# Fitting a minibinder to a charged, partly hydrophobic site

How can a binder cover exposed hydrophobic side chains while satisfying the charged and polar groups around them? That is the problem posed by a DUF6894 domain-containing protein from Sphingomonas sp. Leaf357, approached here with a 90-residue helical minibinder. All structures and outcomes below are model predictions, untested by experiment.

Target sequence: MPRYFFNIHNDTLTQDYEGREFASLDAAREYAISETRILAAESVRELGHLILDHRIDILTTGHERVATIRFGDVIKIKPHEIGRKS

Starting binder: MSKEEFKRVVERLERNMEELGSPEGAKILRRLAENLDEFSAEELRRIIEELKEEYEKHKGVAEKLGTGLLVRNKLQQIVEYLEERIKEMQ

Predicted structure:
Amino acid sequence: MPRYFFNIHNDTLTQDYEGREFASLDAAREYAISETRILAAESVRELGHLILDHRIDILTTGHERVATIRFGDVIKIKPHEIGRKS
Amino acid sequence: MSKEEFKRVVERLERNMEELGSPEGAKILRRLAENLDEFSAEELRRIIEELKEEYEKHKGVAEKLGTGLLVRNKLQQIVEYLEERIKEMQ
Repeated sequence: MPRYFFNIHNDTLTQDYEGREFASLDAAREYAISETRILAAESVRELGHLILDHRIDILTTGHERVATIRFGDVIKIKPHEIGRKS
Repeated sequence: MSKEEFKRVVERLERNMEELGSPEGAKILRRLAENLDEFSAEELRRIIEELKEEYEKHKGVAEKLGTGLLVRNKLQQIVEYLEERIKEMQ
């Protein structure tokens, strides 16, 4: 199974030197989406902010970046109809 | 990162370490948060190494819980803050 590496770009760079095997890039992307949502939630909880350009990069064993999952890609802000009836 | 933000990251990683079954990691982080200004550079270096060792022991559990990248990221933030502090003390 291919091995992918997940580098985190938020308030710091966290490089993944171990990697993890997935059946496909799509499986690795789904894992990264789940982890990205967790990171974004903690940023709101800990720091009171959400920086949409923070991201996880997915790399191959050859160190080629094959996907990028941004906080803004996995968080949907849905408007609520507060105030328009006032 | 401010000292206040650093202490919040430490407190969150303390809880993560408890969830991973690492009471030793949690104790180290609690002492770090409570006594940051009282540690020497040598003590901070030892804390960094001890935290890395506890992470390595429990990283498999963190992956199974779905928090593996979160825990590693918080550890990296803490290590970078402490390393900068050590350099300022020399």

In the starting model, binder helix 4 lays L69 and L70 against the target, while N73 hydrogen-bonds to a target loop. Helices 1 and 3 add salt bridges. Each mutant is made from the working design, the best so far. Target residues are labelled as such; all others are the binder's.

## E5R

Q: How does E5R stack up against the working design in predicted binding?

A: Ahead of it, so it is carried forward. In helix 1, E5 rests against target L47. Arginine keeps that contact and adds a salt bridge to target D11, suggesting that positive charge suits this acidic edge.

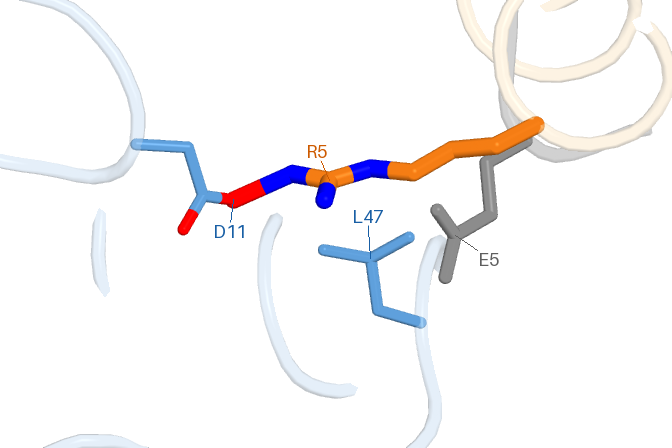
E5R beside target D11 and L47, with the old side chain gray, the new one orange and target residues blue. Here and below, any dashes link polar atoms that lie close in one sampled model; only those that persist from model to model count as bonds in the text.

## R5K/V9E/E63R

Q: Will R5K/V9E/E63R let the binder engage the target more strongly?

A: No, predicted binding is far weaker. K5 loses the bridge to target D11, and E9 finds no steady partner. In helix 3, R63 replaces a salt bridge to target R20 with a like-charge encounter, plausibly adding to the cost.

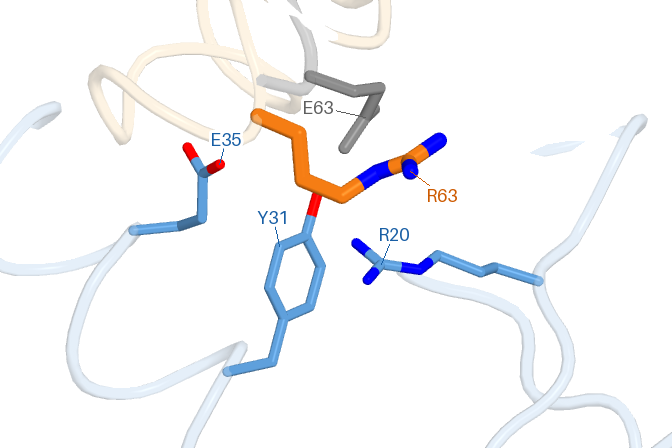
E63R near target R20, Y31 and E35.

## V9I/R12E/N73H

Q: How would V9I/R12E/N73H change engagement with the target?

A: It weakens predicted engagement greatly, and no reliable complex emerges. V9 is peripheral, but R12E reverses the charge paired with target E42, and N73H alters the hydrogen-bonding partner of target N10 and T14. Either could be responsible.

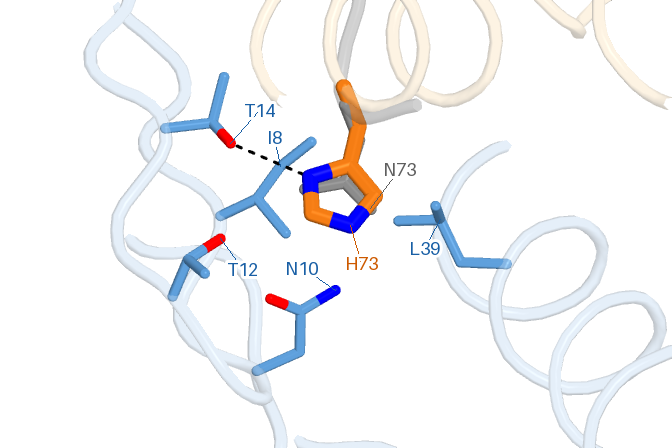
N73H among target I8, N10, T12, T14 and L39.

## N73D/K74Y/E80Y

Q: Is N73D/K74Y/E80Y predicted to bind more strongly?

A: No, far more weakly, and the binder's placement is uncertain. E80 only grazes the target. Likelier causes are putting a charge beside target I8 and L39 and removing K74's salt bridges to target E42 and E46.

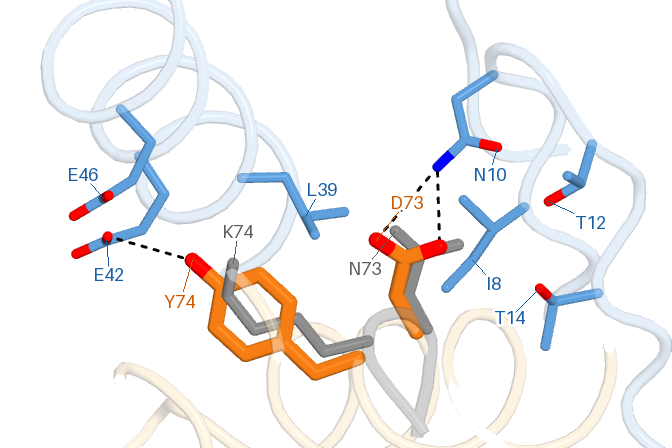
N73D and K74Y with target I8, N10, L39, E42 and E46.

## E63L/T67H/E80Q

Q: Where does E63L/T67H/E80Q stand against the working design?

A: Behind it in predicted binding. Leucine cannot reproduce E63's salt bridge to target R20 or hydrogen bond to target Y31. H67 gains contact with target I38, apparently too little compensation, and Q80 remains marginal.

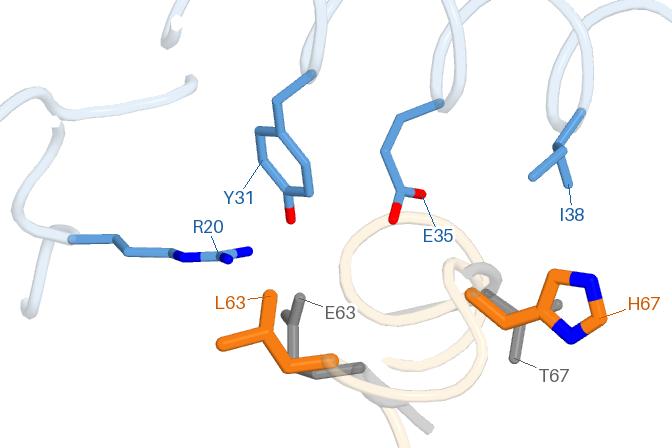
E63L and T67H with target R20, Y31, E35 and I38.

## R12Y/L70F/K74H

Q: Will R12Y/L70F/K74H tighten the binder's hold?

A: No, the predicted hold is far weaker, with no dependable binding position. R12 and K74, the cations serving target E42, are gone, and a ring replaces the leucine fitted against target I38 and L39. Charge and shape may both matter.

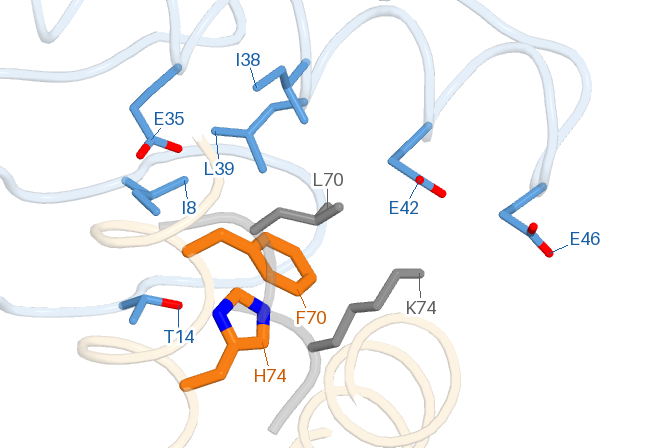
L70F and K74H with target I38, L39, E42 and E46.

## R12S/E63H/E80P

Q: How would R12S/E63H/E80P affect engagement?

A: It weakens modelled engagement. S12 offers target E42 a hydrogen bond in place of a salt bridge. H63 still hydrogen-bonds to target Y31 but lacks the charge to pair with target R20. Proline may also disturb helix 4.

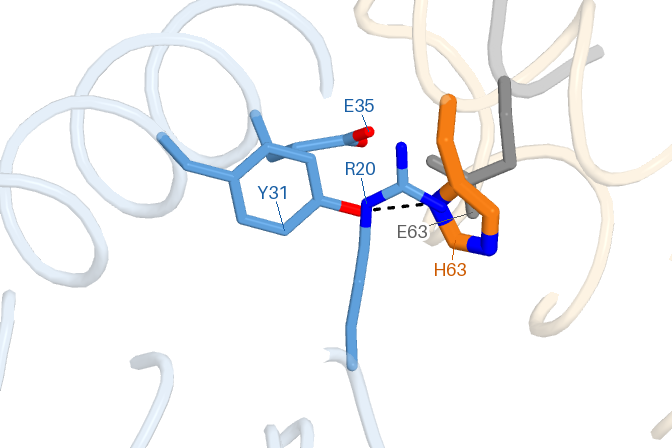
E63H near target R20, Y31 and E35.

## G66K

Q: Is G66K predicted to bind more strongly?

A: No, more weakly. Glycine and lysine alike only brush target E35 and I38, so contacts do not explain the loss. The loop entering helix 4 may need glycine's backbone freedom.

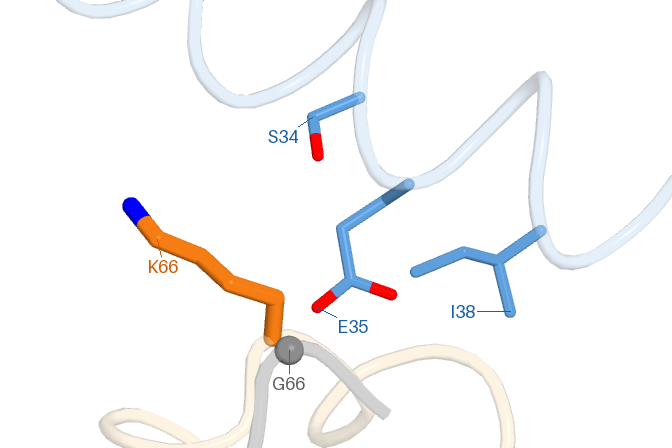
G66K near target S34, E35 and I38.

## E56S/L70Y/N73H

Q: How does E56S/L70Y/N73H compare with the working design?

A: It falls behind in predicted binding, despite attractive contacts. S56 removes a like charge near target E18, and Y70 adds hydrogen bonds to target E35 and E42. H73 keeps its hydrogen bonds but loses target L39. The larger rings may fit less well.

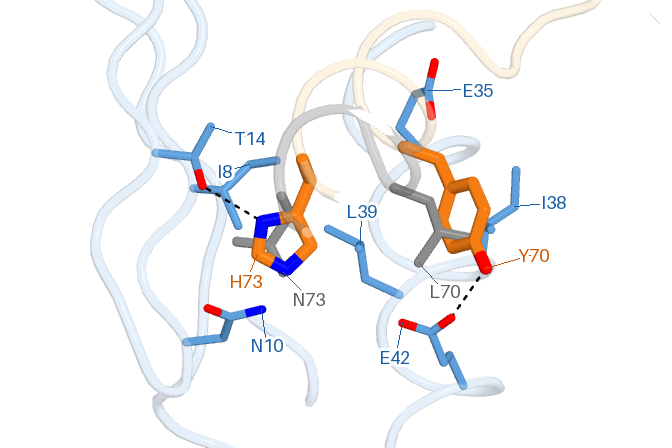
L70Y and N73H with target N10, T14, I38, L39 and E42.

## N73S/Q77N/E80D

Q: Will N73S/Q77N/E80D let the binder engage more strongly?

A: No, less strongly in the model. All these helix 4 side chains shorten. S73 holds target N10 but loses target I8, T14 and L39; N77 hydrogen-bonds to target T12; D80 loses touch. Reduced reach may be the cost.

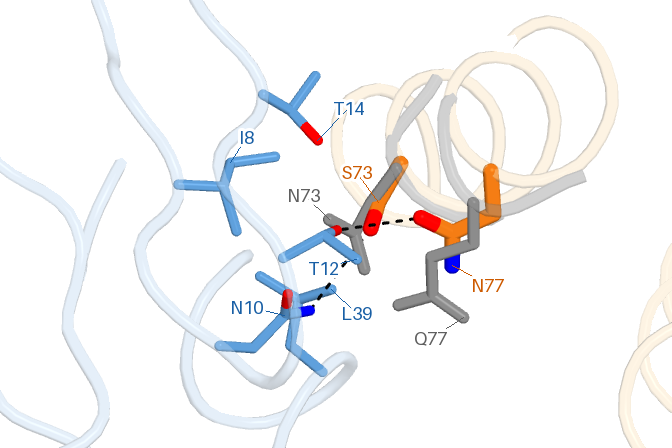
N73S and Q77N with target I8, N10, T12, T14 and L39.

## G68L/Q77M

Q: How would G68L/Q77M change engagement?

A: It strengthens predicted engagement, and both substitutions are kept. Position 68 retains its backbone hydrogen bond to target E35, and M77 lies against target T12 as glutamine does. With these contacts unchanged, one possibility is that leucine steadies helix 4 better than glycine.

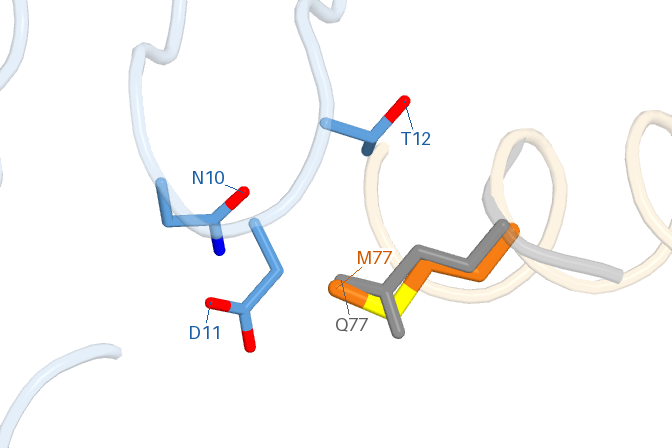
Q77M near target N10, D11 and T12.

## R72K/N73S

Q: Is R72K/N73S predicted to bind more strongly?

A: No, far more weakly. K72 keeps the salt bridge to target D16 but loses target E18 and T14, while S73 retains only target N10. Together they may leave the target loop poorly held.

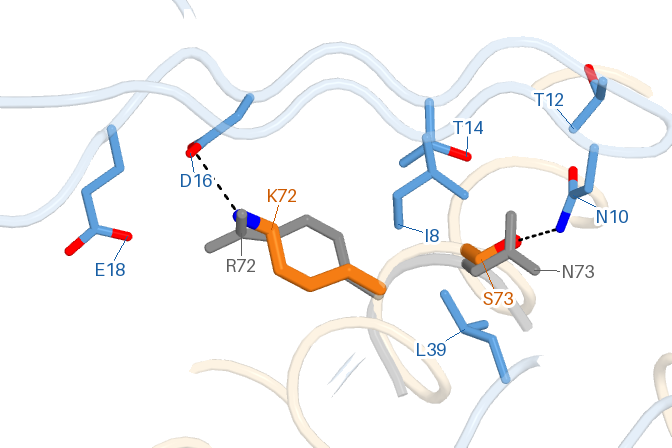
R72K and N73S with target N10, T14, D16 and E18.

## N73W

Q: How does N73W measure up to the working design?

A: Far behind in predicted binding. Tryptophan touches target N10, L39 and E42 but forfeits asparagine's hydrogen bonds, and R5 loses its bridge to target D11. This position seems to need a compact polar side chain.

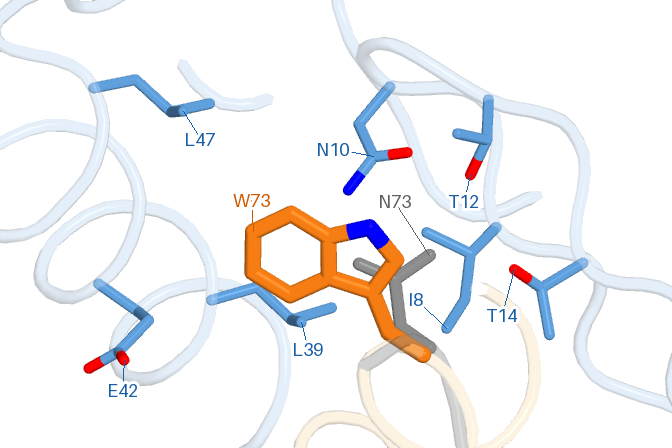
N73W among target I8, N10, T14, L39 and E42.

## Y55F

Q: Will Y55F strengthen the binder's grip?

A: No, the predicted grip is about as strong, and Y55 stays. This helix 3 tyrosine only skims target E18 and phenylalanine makes no steady contact, so the hydroxyl seems to contribute little.

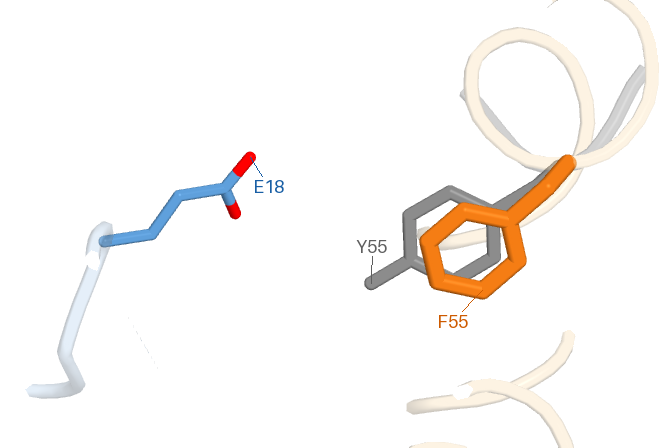
Y55F near target E18.

## K57E/T67N/R72K

Q: How would K57E/T67N/R72K alter engagement?

A: It leaves predicted engagement about unchanged and is not adopted. Position 57 has no steady target contact either way, and N67 remains marginal. K72 loses target E18 but keeps target D16 and T14, which may suffice.

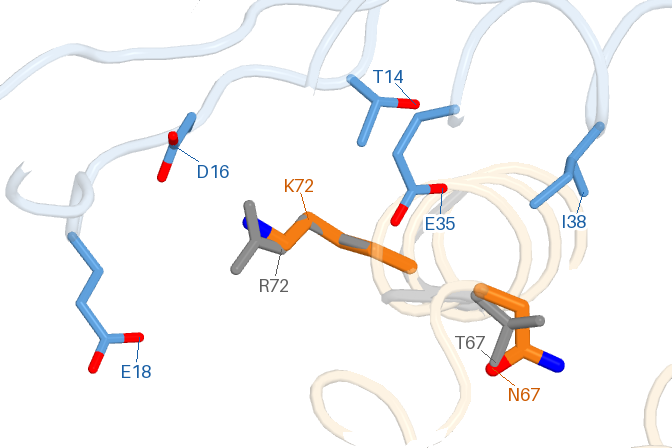
T67N and R72K with target T14, D16, E18, E35 and I38.

## N16L/T67N/R72K

Q: Is N16L/T67N/R72K predicted to bind more strongly?

A: Yes, far more strongly, and it becomes the working design. Contacts hardly explain this. Position 16 in helix 1 has no steady target partner, N67 stays marginal, and K72 keeps only target D16. R5 gains a bridge to target E46, while E63 loses its bridge to target R20.

The previous mutant shares T67N/R72K, so the difference lies in having N16L, lacking K57E, or both. Leucine may stabilize the binder itself.

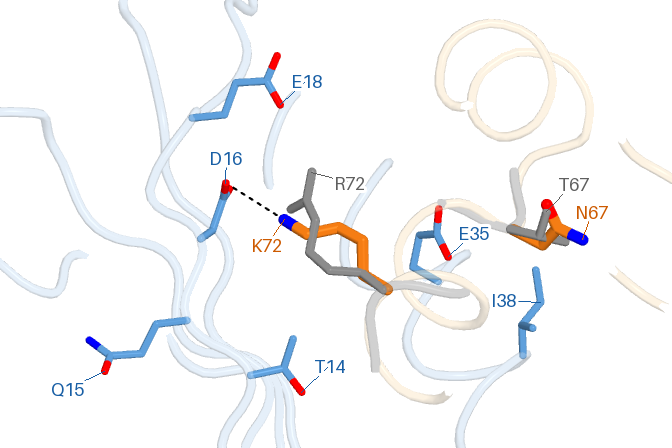
T67N and R72K with target T14, Q15, D16, E18, E35 and I38.

## N73S/I78V/E80N

Q: How does N73S/I78V/E80N stack up against the working design?

A: Ahead in predicted binding, so the substitutions are carried forward. S73 again holds only target N10, V78 makes no steady contact, and N80 grazes target T12. L69 gains target I8, but also does so in N73S/Q77N/E80D, so contacts leave the gain unexplained. Serine's value apparently depends on the surrounding sequence.

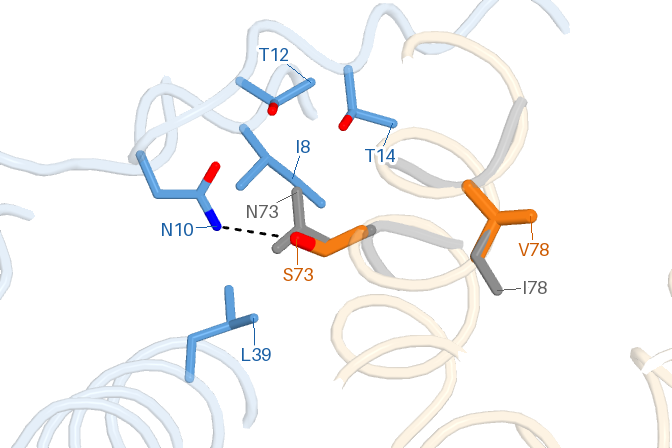
N73S and I78V with target I8, N10, T12, T14 and L39.

## R5V/Q76N

Q: Will R5V/Q76N let the binder engage more strongly?

A: No, far less strongly in the model. Valine gives up R5's salt bridges to target D11 and E46 and its contact with target L47. N76 trades contact with target T12 for hydrogen bonds to target L13 and T14. Given E5R's result, losing arginine is the likelier cause.

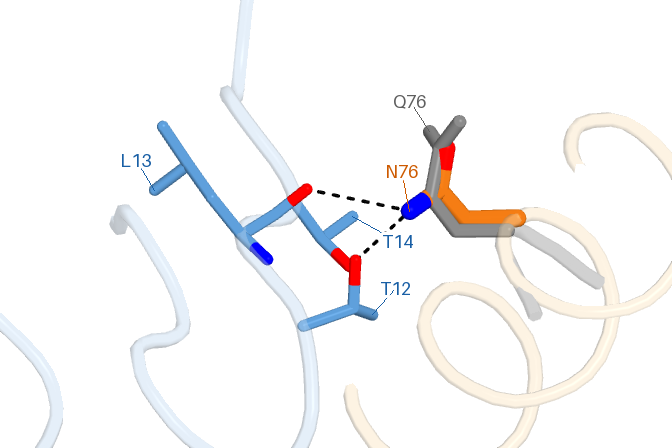
Q76N beside target T12, L13 and T14.

## L36I/K74L

Q: How would L36I/K74L change engagement?

A: It weakens predicted engagement. Position 36 in helix 2 has no steady target contact before or after. L74 cannot form lysine's salt bridges to target E42 and E46, probably leaving those acids poorly compensated.

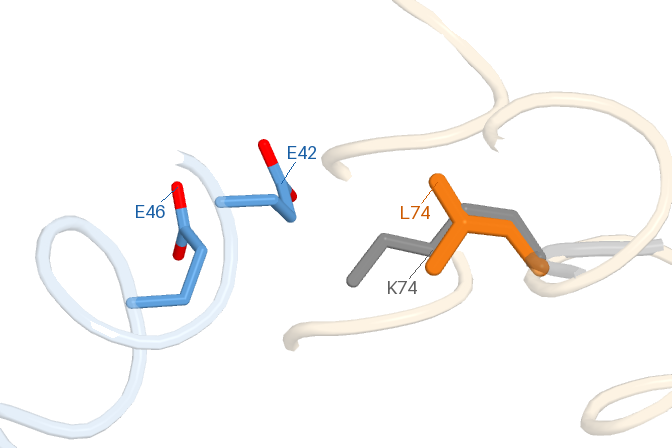
K74L beside target E42 and E46.

## The resulting design

The best design carries E5R/N16L/T67N/G68L/R72K/N73S/Q77M/I78V/E80N. It is predicted to bind far more strongly than the start, with a confidently modelled interface.

Final binder: MSKERFKRVVERLERLMEELGSPEGAKILRRLAENLDEFSAEELRRIIEELKEEYEKHKGVAEKLGNLLLVKSKLQMVVNYLEERIKEMQ

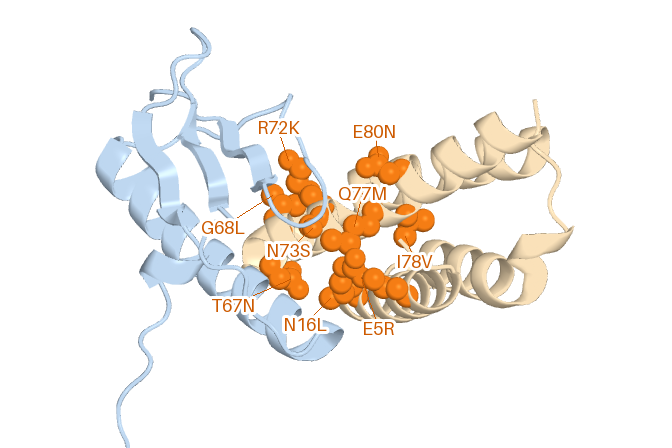
The final complex, with the target pale blue, the binder pale orange and side chains that differ from the start as orange spheres.

## What this target wants

The predictions favor a hydrophobic center on helix 4: L69 against target I8 and I56, and L70 against target I38 and L39, with backbone hydrogen bonds from positions 68 and 69 to target E35.

Around it they favor positive charge: R5 for target D11 and E46, R12 and K74 for target E42, lysine or arginine at 72 for target D16, and K59 for target E18. Glutamate remains the preference at 63, facing target R20. Position 73 suits a small neutral side chain that hydrogen-bonds to target N10, asparagine or, in some contexts, serine. Q76 covers target T12 and T14.

The predictions disfavor tryptophan at 73 and lysine at 66. Mutants with rings at 70, or without the cations at 5, 12 or 74, also fare worse, though always alongside other substitutions. Leucines at 16 and 68 accompany predicted gains without adding target contacts of their own, so residues that support the binder's helices deserve attention too.